Designing a minibinder against a Bacteroidota toxin

The target is a toxin from Bacteroidota, or possibly one domain of it: MTKDIVQSFLDDFKVKMMILDIVFLNNRVKNAQTLALLEIPVSKQKQIIEELAIENYSEGPIEDTNFVGSPLWVFGKSIKGHELYIKISMGLPNRSTICISFHIAEFPINYPLK

The starting design is a 64-residue minibinder: NKKKTAKDYEYIFYQMRKNGMTEDAAFLELYEIMKADGTTYKEYKAFYKEFKKKVEAEKKKANQ

Here is the predicted structure of the unmutated complex.
């Protein structure tokens, strides 16, 4: 995976998120637990996604096993002293972007572009 | 080939709207057009924020 491909994905994702917003699946248990533990409001979640860079890239594109409409991309980022596992997708055409996973990592995250 | 101006892109946006595209779909398609012409993400973001203000202002005038 090259830096240019990941940067292009991030650019496209952030443009789509700016126009059509992002949906966070915060009713998923791990996501809900992370938000409660770290006291992260929804507005901060979007800010964290906006701050993702190629250095945060871990894995993707991967198969859409969550049936959200587009391949899945995995990132990691340290928030309040915890490494977060973040999984996002472009979603369906002309629909919001989606953050499927937003939770404390259970295993160390690899950063191949760092 | 002549480089397009901000007004050229605004014209393209309104042509897409006239042809039935929603506002959001037109902005997304305009991004693809501008990207193909060499516009960076940062440049598009700045353009979008300024042009969106003009679009909202025109809607307000139409309601007077």
């Amino acid at each position: 995976m090259t830096k240019d491909i990941v940067q292009s994905f991030l650019d496209d994702f952030k443009v789509k998120m700016m126009i059509l917003d992002i949906v966070f699946l915060n009713n998923r248990v791990k996501n809900a637990q992370t938000l409660a533990l770290l006291e992260i409001p929804v507005s901060k979640q979007k800010q964290i996604i906006e701050e993702l860079a190629i250095e945060n890239y871990s894995e993707g594109p991967i198969e859409d096993t969550n049936f959200v409409g587009s391949p899945l991309w995995v990132f990691g980022k340290s928030i309040k002293g915890h490494e977060l596992y973040i999984k996002i997708s472009m979603g369906l055409p002309n629909r919001s972007t989606i953050c499927i996973s937003f939770h404390i990592a259970e295993f160390p995250i690899n950063y191949p572009l760092k | 080939n002549k480089k397009k101006t901000a007004k050229d892109y605004e014209y393209i946006f309104y042509q897409m709207r006239k042809n039935g595209m929603t506002e959001d779909a037109a902005f997304l398609e305009l991004y693809e057009i501008m990207k193909a012409d060499g516009t960076t993400y940062k440049e598009y973001k700045a353009f979008y924020k300024e042009f969106k203000k003009k679009v909202e202002a025109e809607k307000k005038k139409a309601n007077q």

The site is a mostly helical patch of the toxin. Val15, Met18, Ile19 and Leu20 offer a hydrophobic surface, accompanied by the charged Asp11, Asp12, Lys14 and Lys16, with Asn94 on a nearby loop. The binder meets it with its second helix (Asp24, Phe27, Leu28, Tyr31, Glu32 and Lys35) and its third (Tyr41, Tyr44 and Tyr48).

All structures here are computer models, and every binding outcome is predicted from them, not measured. Each variant is compared with its parent, the best design up to that point. Mutations are always in the binder.

The first variant changes Tyr48 to Trp, and predicted binding is essentially unchanged. Both rings lie against the toxin's Met18 and Ile19 from helix 3. There seems to be room for a larger aromatic, but it finds no new partner, and the starting design remains the parent.

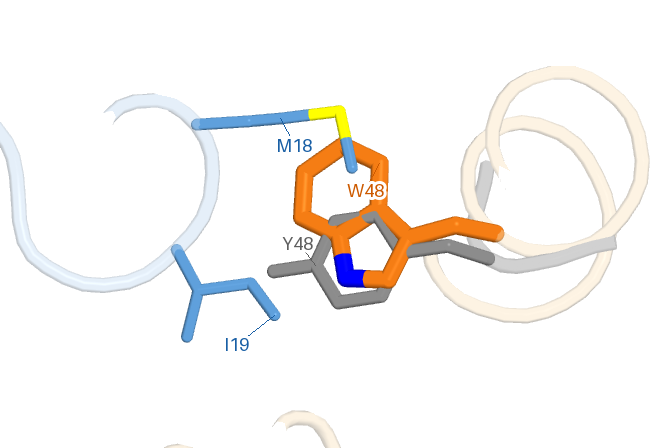
Tyr48 to Trp beside Met18 and Ile19, with the old side chain gray, the new one orange and the target's residues blue. Each close-up shows one of several predicted models, with close polar atoms joined by dashes; the text goes by what most predictions agree on, which may be fewer bonds.

Mutating Leu28 to Lys, Lys35 to Arg and Tyr44 to Trp makes the binder much less likely to bind, by the model, which cannot place it reliably. In the parent, Leu28 rests on the toxin's Lys16, Ile19 and Leu20, Lys35 forms a salt bridge with Asp12, and Tyr44 covers Val15 and Met18. Arginine keeps the positive charge, whereas lysine at 28 would bring a new one close to Lys16. That is a plausible problem, though the mutations cannot be separated.

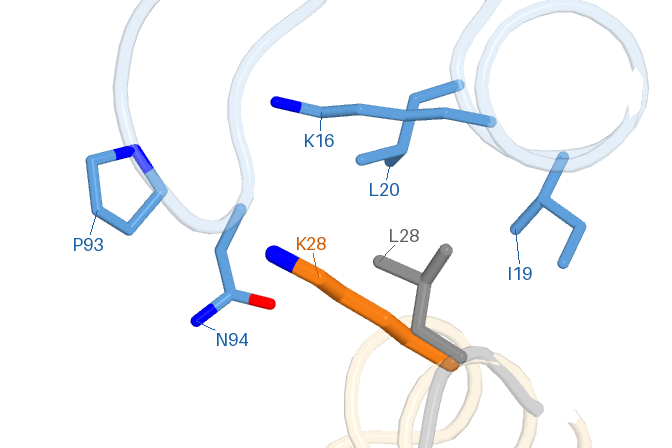
Leu28 to Lys, overlaid on the parent's pose, near the target's Lys16, Ile19 and Leu20.

With Leu28 to Phe and Tyr31 to Asp, predicted affinity is far lower. No dependable complex emerges. The parent's Tyr31, on helix 2, hydrogen-bonds to the toxin's Asp12 and lies against both it and Val15. Aspartate would remove the ring and set one negative charge against another, while the rigid phenylalanine may not fit leucine's space.

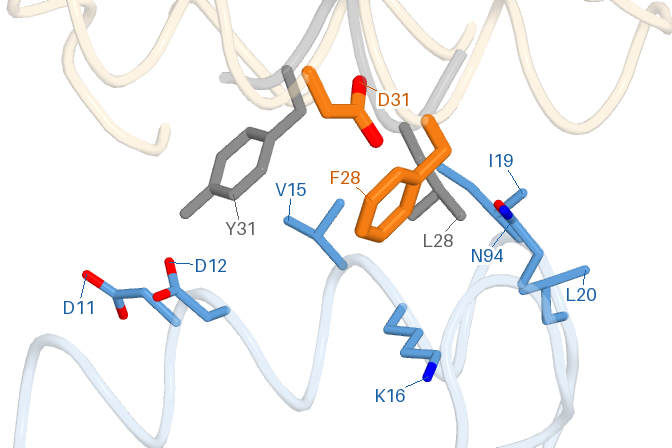
Leu28 to Phe and Tyr31 to Asp, overlaid on the parent's pose, with the target's Asp12, Val15, Lys16 and Ile19.

Next, Tyr31 to Asp comes with Tyr41 to His and Tyr44 to Trp. Predicted binding is much weaker, and the binder's position is again uncertain. All three tyrosines touch the toxin's Val15, with Tyr41 also reaching Asp11 and Lys14. Reshaping them together probably spoils the fit around that valine.

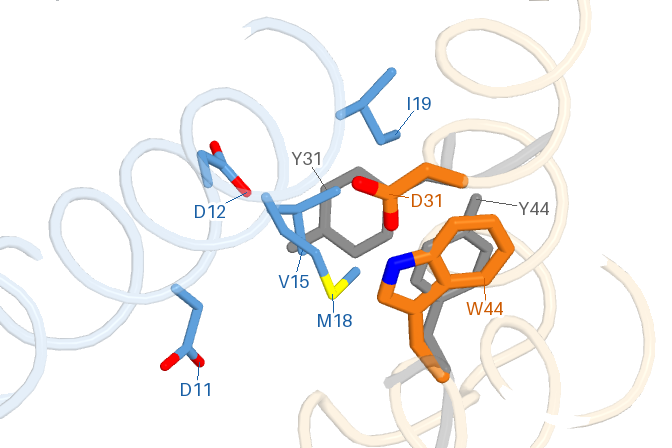
Tyr31 to Asp and Tyr44 to Trp, overlaid on the parent's pose, around the target's Asp12, Val15 and Met18.

Changing Tyr31 to Lys and Lys35 to Asn sharply reduces predicted binding. The model finds no convincing arrangement for the pair of proteins. Both of the binder's polar links to the toxin's Asp12 are altered here. Lysine at 31 could in principle pair with that aspartate, but it lacks a flat ring for Val15, and neutral asparagine cannot make a salt bridge.

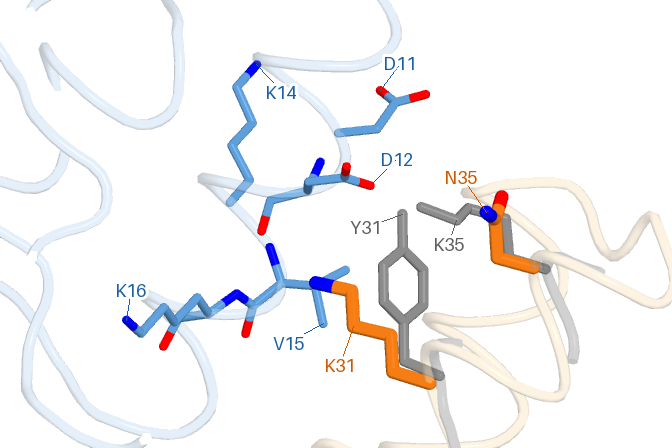
Tyr31 to Lys and Lys35 to Asn, overlaid on the parent's pose, near the target's Asp12 and Val15.

A variant with Tyr31 to His and Tyr41 to Phe is far less likely to bind, by the model. Phe41 keeps the tyrosine's contacts with the toxin's Asp11, Lys14 and Val15. His31 still touches Val15 but loses Asp12, hydrogen bond included. The visible damage is at 31, although the missing hydroxyl at 41 could also contribute.

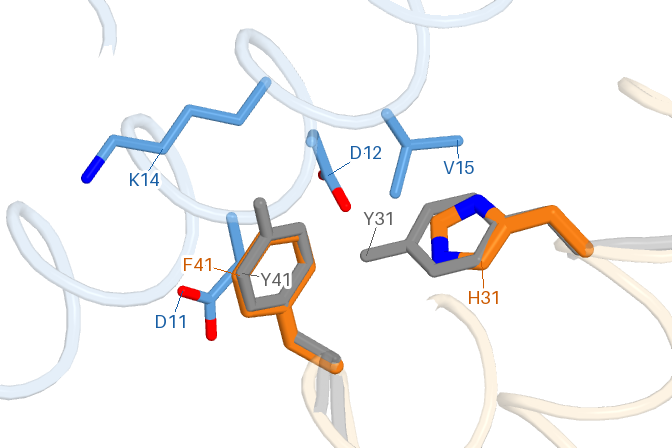
Tyr31 to His and Tyr41 to Phe beside the target's Asp11, Asp12, Lys14 and Val15.

Tyr44 to Phe, on its own, improves predicted binding. This helix 3 ring sits on the toxin's Val15 and Met18 before and after, so no new contact explains the gain. Both partners are nonpolar and the tyrosine has no hydrogen bond to the target, so dropping its hydroxyl may spare the cost of burying a polar group. This variant becomes the parent.

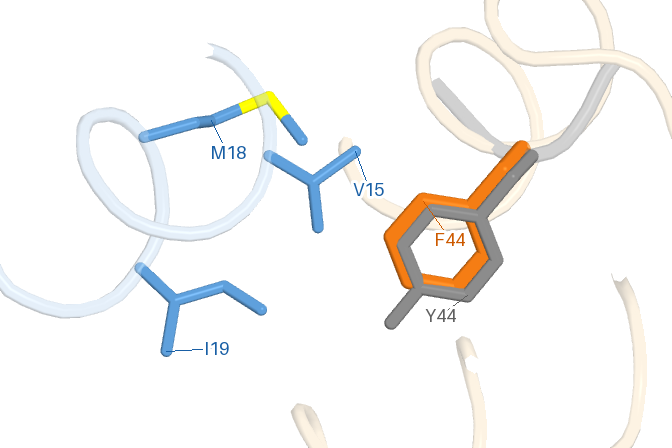
Tyr44 to Phe against the target's Val15, Met18 and Ile19.

On that background, Ala25 to Leu with Leu28 to Lys gives much lower predicted affinity. Leu25, on helix 2, settles against the toxin's Asn94, which alanine only grazes. Lys28, however, loses Lys16 and Leu20 and keeps just a faint contact with Ile19. The binder's Glu32 also moves away from the toxin's Asp12, but easing that repulsion does not rescue the variant. The lost packing at 28 is the likeliest cause.

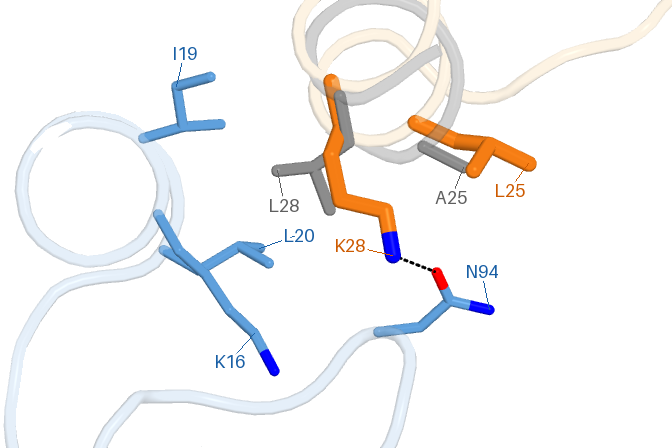
Ala25 to Leu and Leu28 to Lys with the target's Lys16, Ile19, Leu20 and Asn94.

Ala25 to Phe leaves predicted binding about where it was, so the parent keeps its alanine. The ring makes fuller contact with the toxin's Asn94, but covering a polar loop residue apparently earns little. Since bulk is tolerated at 25, suspicion in the previous variant falls more heavily on Lys28.

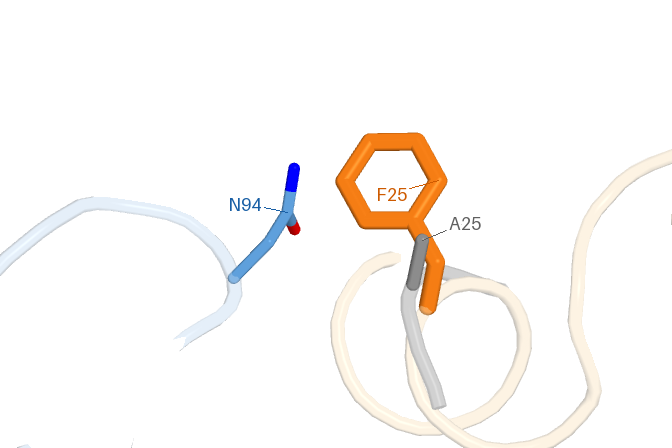
Ala25 to Phe next to the target's Asn94.

When Phe27 goes to Val, Tyr41 to Thr and Lys45 to Phe, predicted binding is far weaker. The modeled complex is too uncertain to read. In the parent, Phe27 leans on the toxin's Ile19, Tyr41 spans Asp11, Lys14 and Val15, and Lys45 lies along Met18. Valine and threonine are short, branched near the backbone and less comfortable in helices, so both reach and stability may suffer.

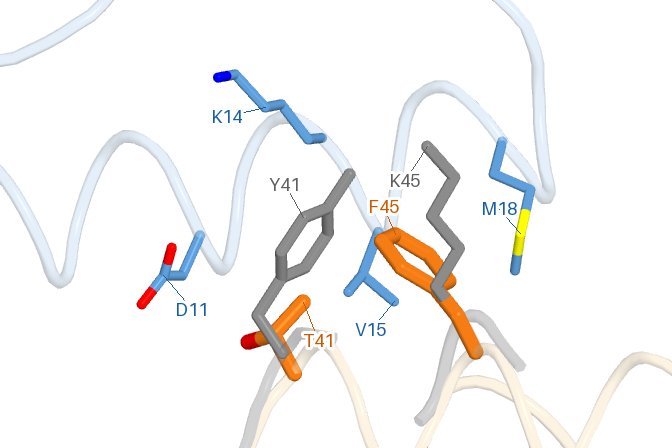
Tyr41 to Thr and Lys45 to Phe near the target's Asp11, Lys14, Val15 and Met18.

Asp24 to Ser together with Lys42 to Asn yields stronger predicted binding. Asp24, on helix 2, lies against the toxin's Ile19 and Leu20, while the smaller serine touches only Leu20. Removing a charge from beside hydrophobic side chains could be worth more than the lost contact. Position 42, on helix 3, has no lasting contact with the toxin in either form, but its share of the gain is unknown. Both mutations pass into the new parent.

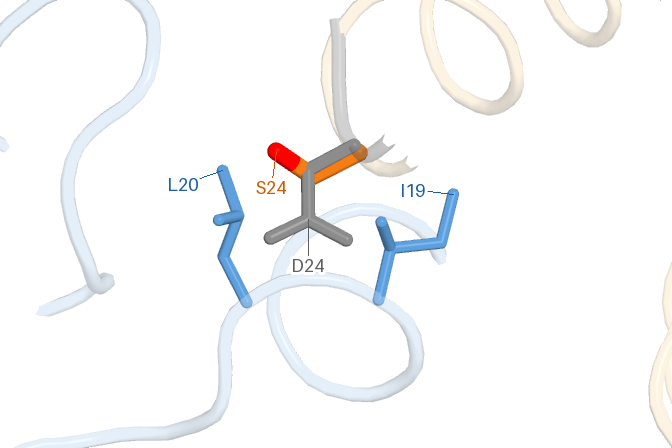
Asp24 to Ser beside the target's Ile19 and Leu20.

The combination of Tyr31 to Val and Tyr41 to Lys lowers predicted affinity greatly, leaving no trustworthy binding geometry. Valine cannot hydrogen-bond to the toxin's Asp12 through its side chain. Lysine at 41 might be drawn to Asp11, but it would also neighbor Lys14, and Val15 would lose an aromatic partner from each helix.

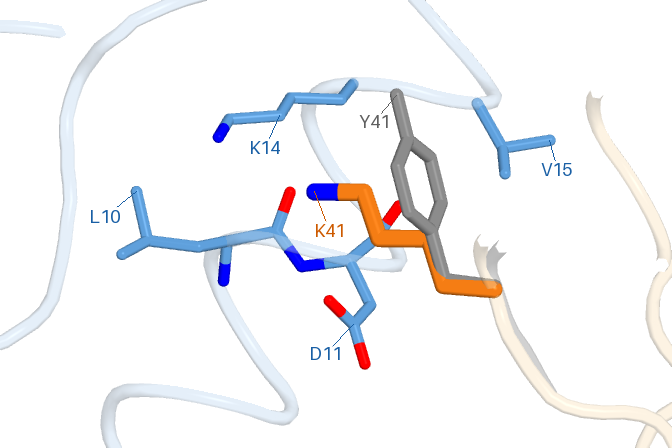
Tyr41 to Lys, overlaid on the parent's pose, near the target's Asp11, Lys14 and Val15.

With Ala25 to Glu and Tyr31 to Phe, the model rates the binder much less likely to bind. Glu25 gains packing and a hydrogen bond with the toxin's Asn94. Phe31 stays against Asp12 and Val15 but has no hydroxyl to bond with the aspartate. Unlike the hydroxyl at 44, this one has a partner on the target, so its loss is a natural suspect, though the new charge at 25 may also hurt.

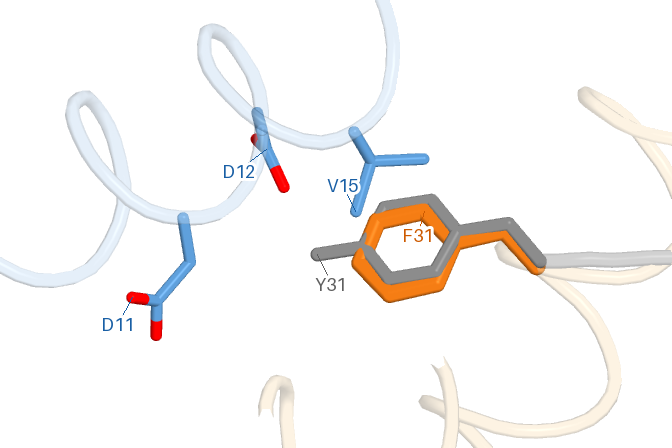
Tyr31 to Phe beside the target's Asp11, Asp12 and Val15.

Tyr31 to His, with nothing else changed, reduces predicted binding. Histidine touches the toxin's Asp12 and Val15 but does not make the hydrogen bond, perhaps because it is too short. This variant isolates position 31 and suggests that a ring alone is not enough there.

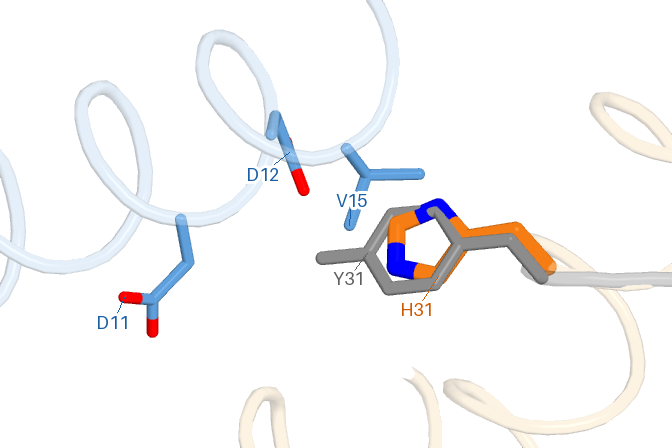
Tyr31 to His beside the target's Asp11, Asp12 and Val15.

Asp8 to Glu, Thr39 to Val and Lys54 to Ile together raise predicted affinity. They sit on helix 1, a loop and helix 3, respectively, and none has a persistent contact with the toxin before or after. The contacts do not explain this result. An effect on the binder's own fold is possible, since glutamate, for example, suits helices better than aspartate. All three are carried forward.

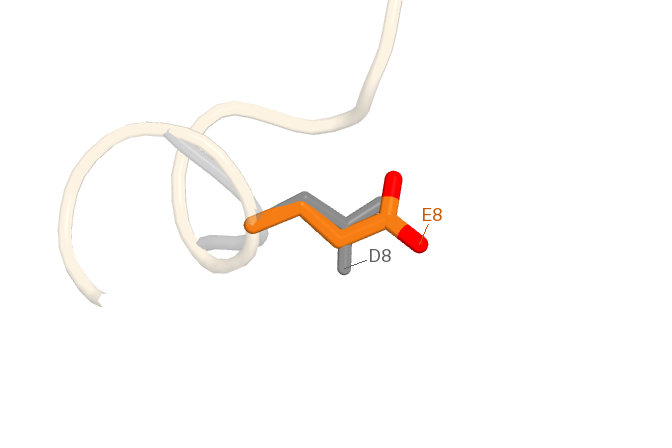
Asp8 to Glu, with no target residue close enough to be drawn.

For Tyr41 to Glu plus Tyr48 to Leu, predicted binding is greatly reduced. Leu48 keeps the contacts with the toxin's Met18 and Ile19. Glu41 still touches Asp11 and Val15, but it loses Lys14 and puts its negative charge near that of Asp11. Elsewhere, the binder's Phe44 comes off Met18 and its Glu32 moves away from Asp12. Repulsion at 41 may be shifting the interface, though the smaller residue at 48 could play a part.

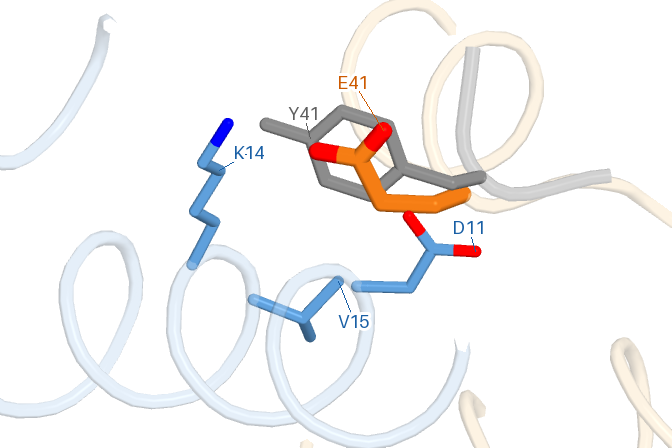
Tyr41 to Glu near the target's Asp11, Lys14 and Val15.

Mutating Phe27 to Ala and Tyr31 to Lys makes predicted binding much weaker, and the model no longer docks the binder with any certainty. Alanine would strip away the ring that covers the toxin's Ile19. Lysine at 31 again fails to stand in for tyrosine, this time with the binder's Lys35 still present, though either mutation could be responsible.

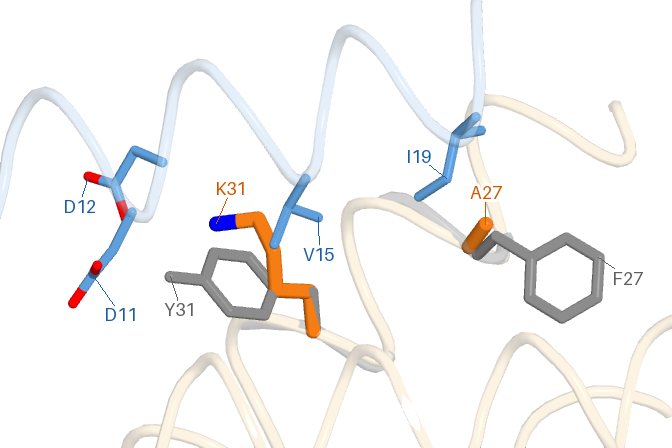
Phe27 to Ala and Tyr31 to Lys, overlaid on the parent's pose, with the target's Asp12, Val15 and Ile19.

The best design overall carries Asp8 to Glu, Asp24 to Ser, Thr39 to Val, Lys42 to Asn, Tyr44 to Phe and Lys54 to Ile. Its interface is modeled with confidence, and its predicted binding is far stronger than that of the starting design.

Its sequence is: NKKKTAKEYEYIFYQMRKNGMTESAAFLELYEIMKADGVTYNEFKAFYKEFKKIVEAEKKKANQ

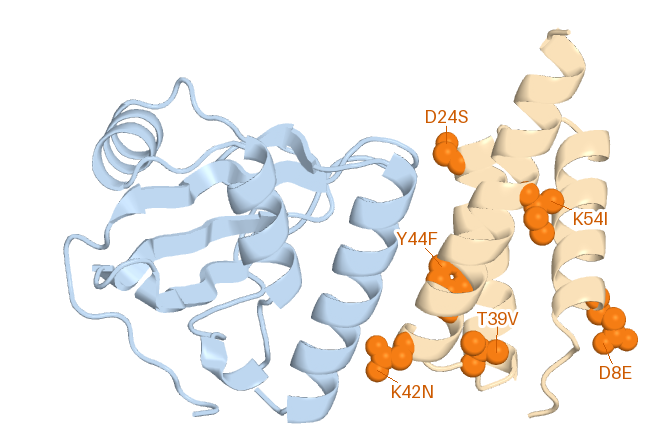
The whole final complex, with the target pale blue, the binder pale orange and the side chains that differ from the start as orange spheres.

Against this toxin, the predictions favor a binder that covers Val15, Met18 and Ile19 with hydrophobic side chains and gives Asp12 polar partners. Tyr31 does both jobs, and every variant that replaces it fares worse. Beside it, the binder's Lys35 supplies a salt bridge to Asp12. Phe27 and Leu28 cover the toxin's Ile19, and Tyr41 spans Asp11, Lys14 and Val15. These residues look worth keeping, though they are only ever changed in combination.

At binder position 44 the model prefers phenylalanine to tyrosine, while 48 accepts tyrosine or tryptophan, and Lys45 adds packing on the toxin's Met18. A small, neutral residue appears to suit 24, and extra contact with Asn94 from position 25 brings no predicted gain. The predictions argue against shrinking the aromatic side chains, placing a positive charge at 28 near the toxin's Lys16, placing negative charges at 31 or 41 near its aspartates, and giving up the hydrogen bond from Tyr31 to Asp12.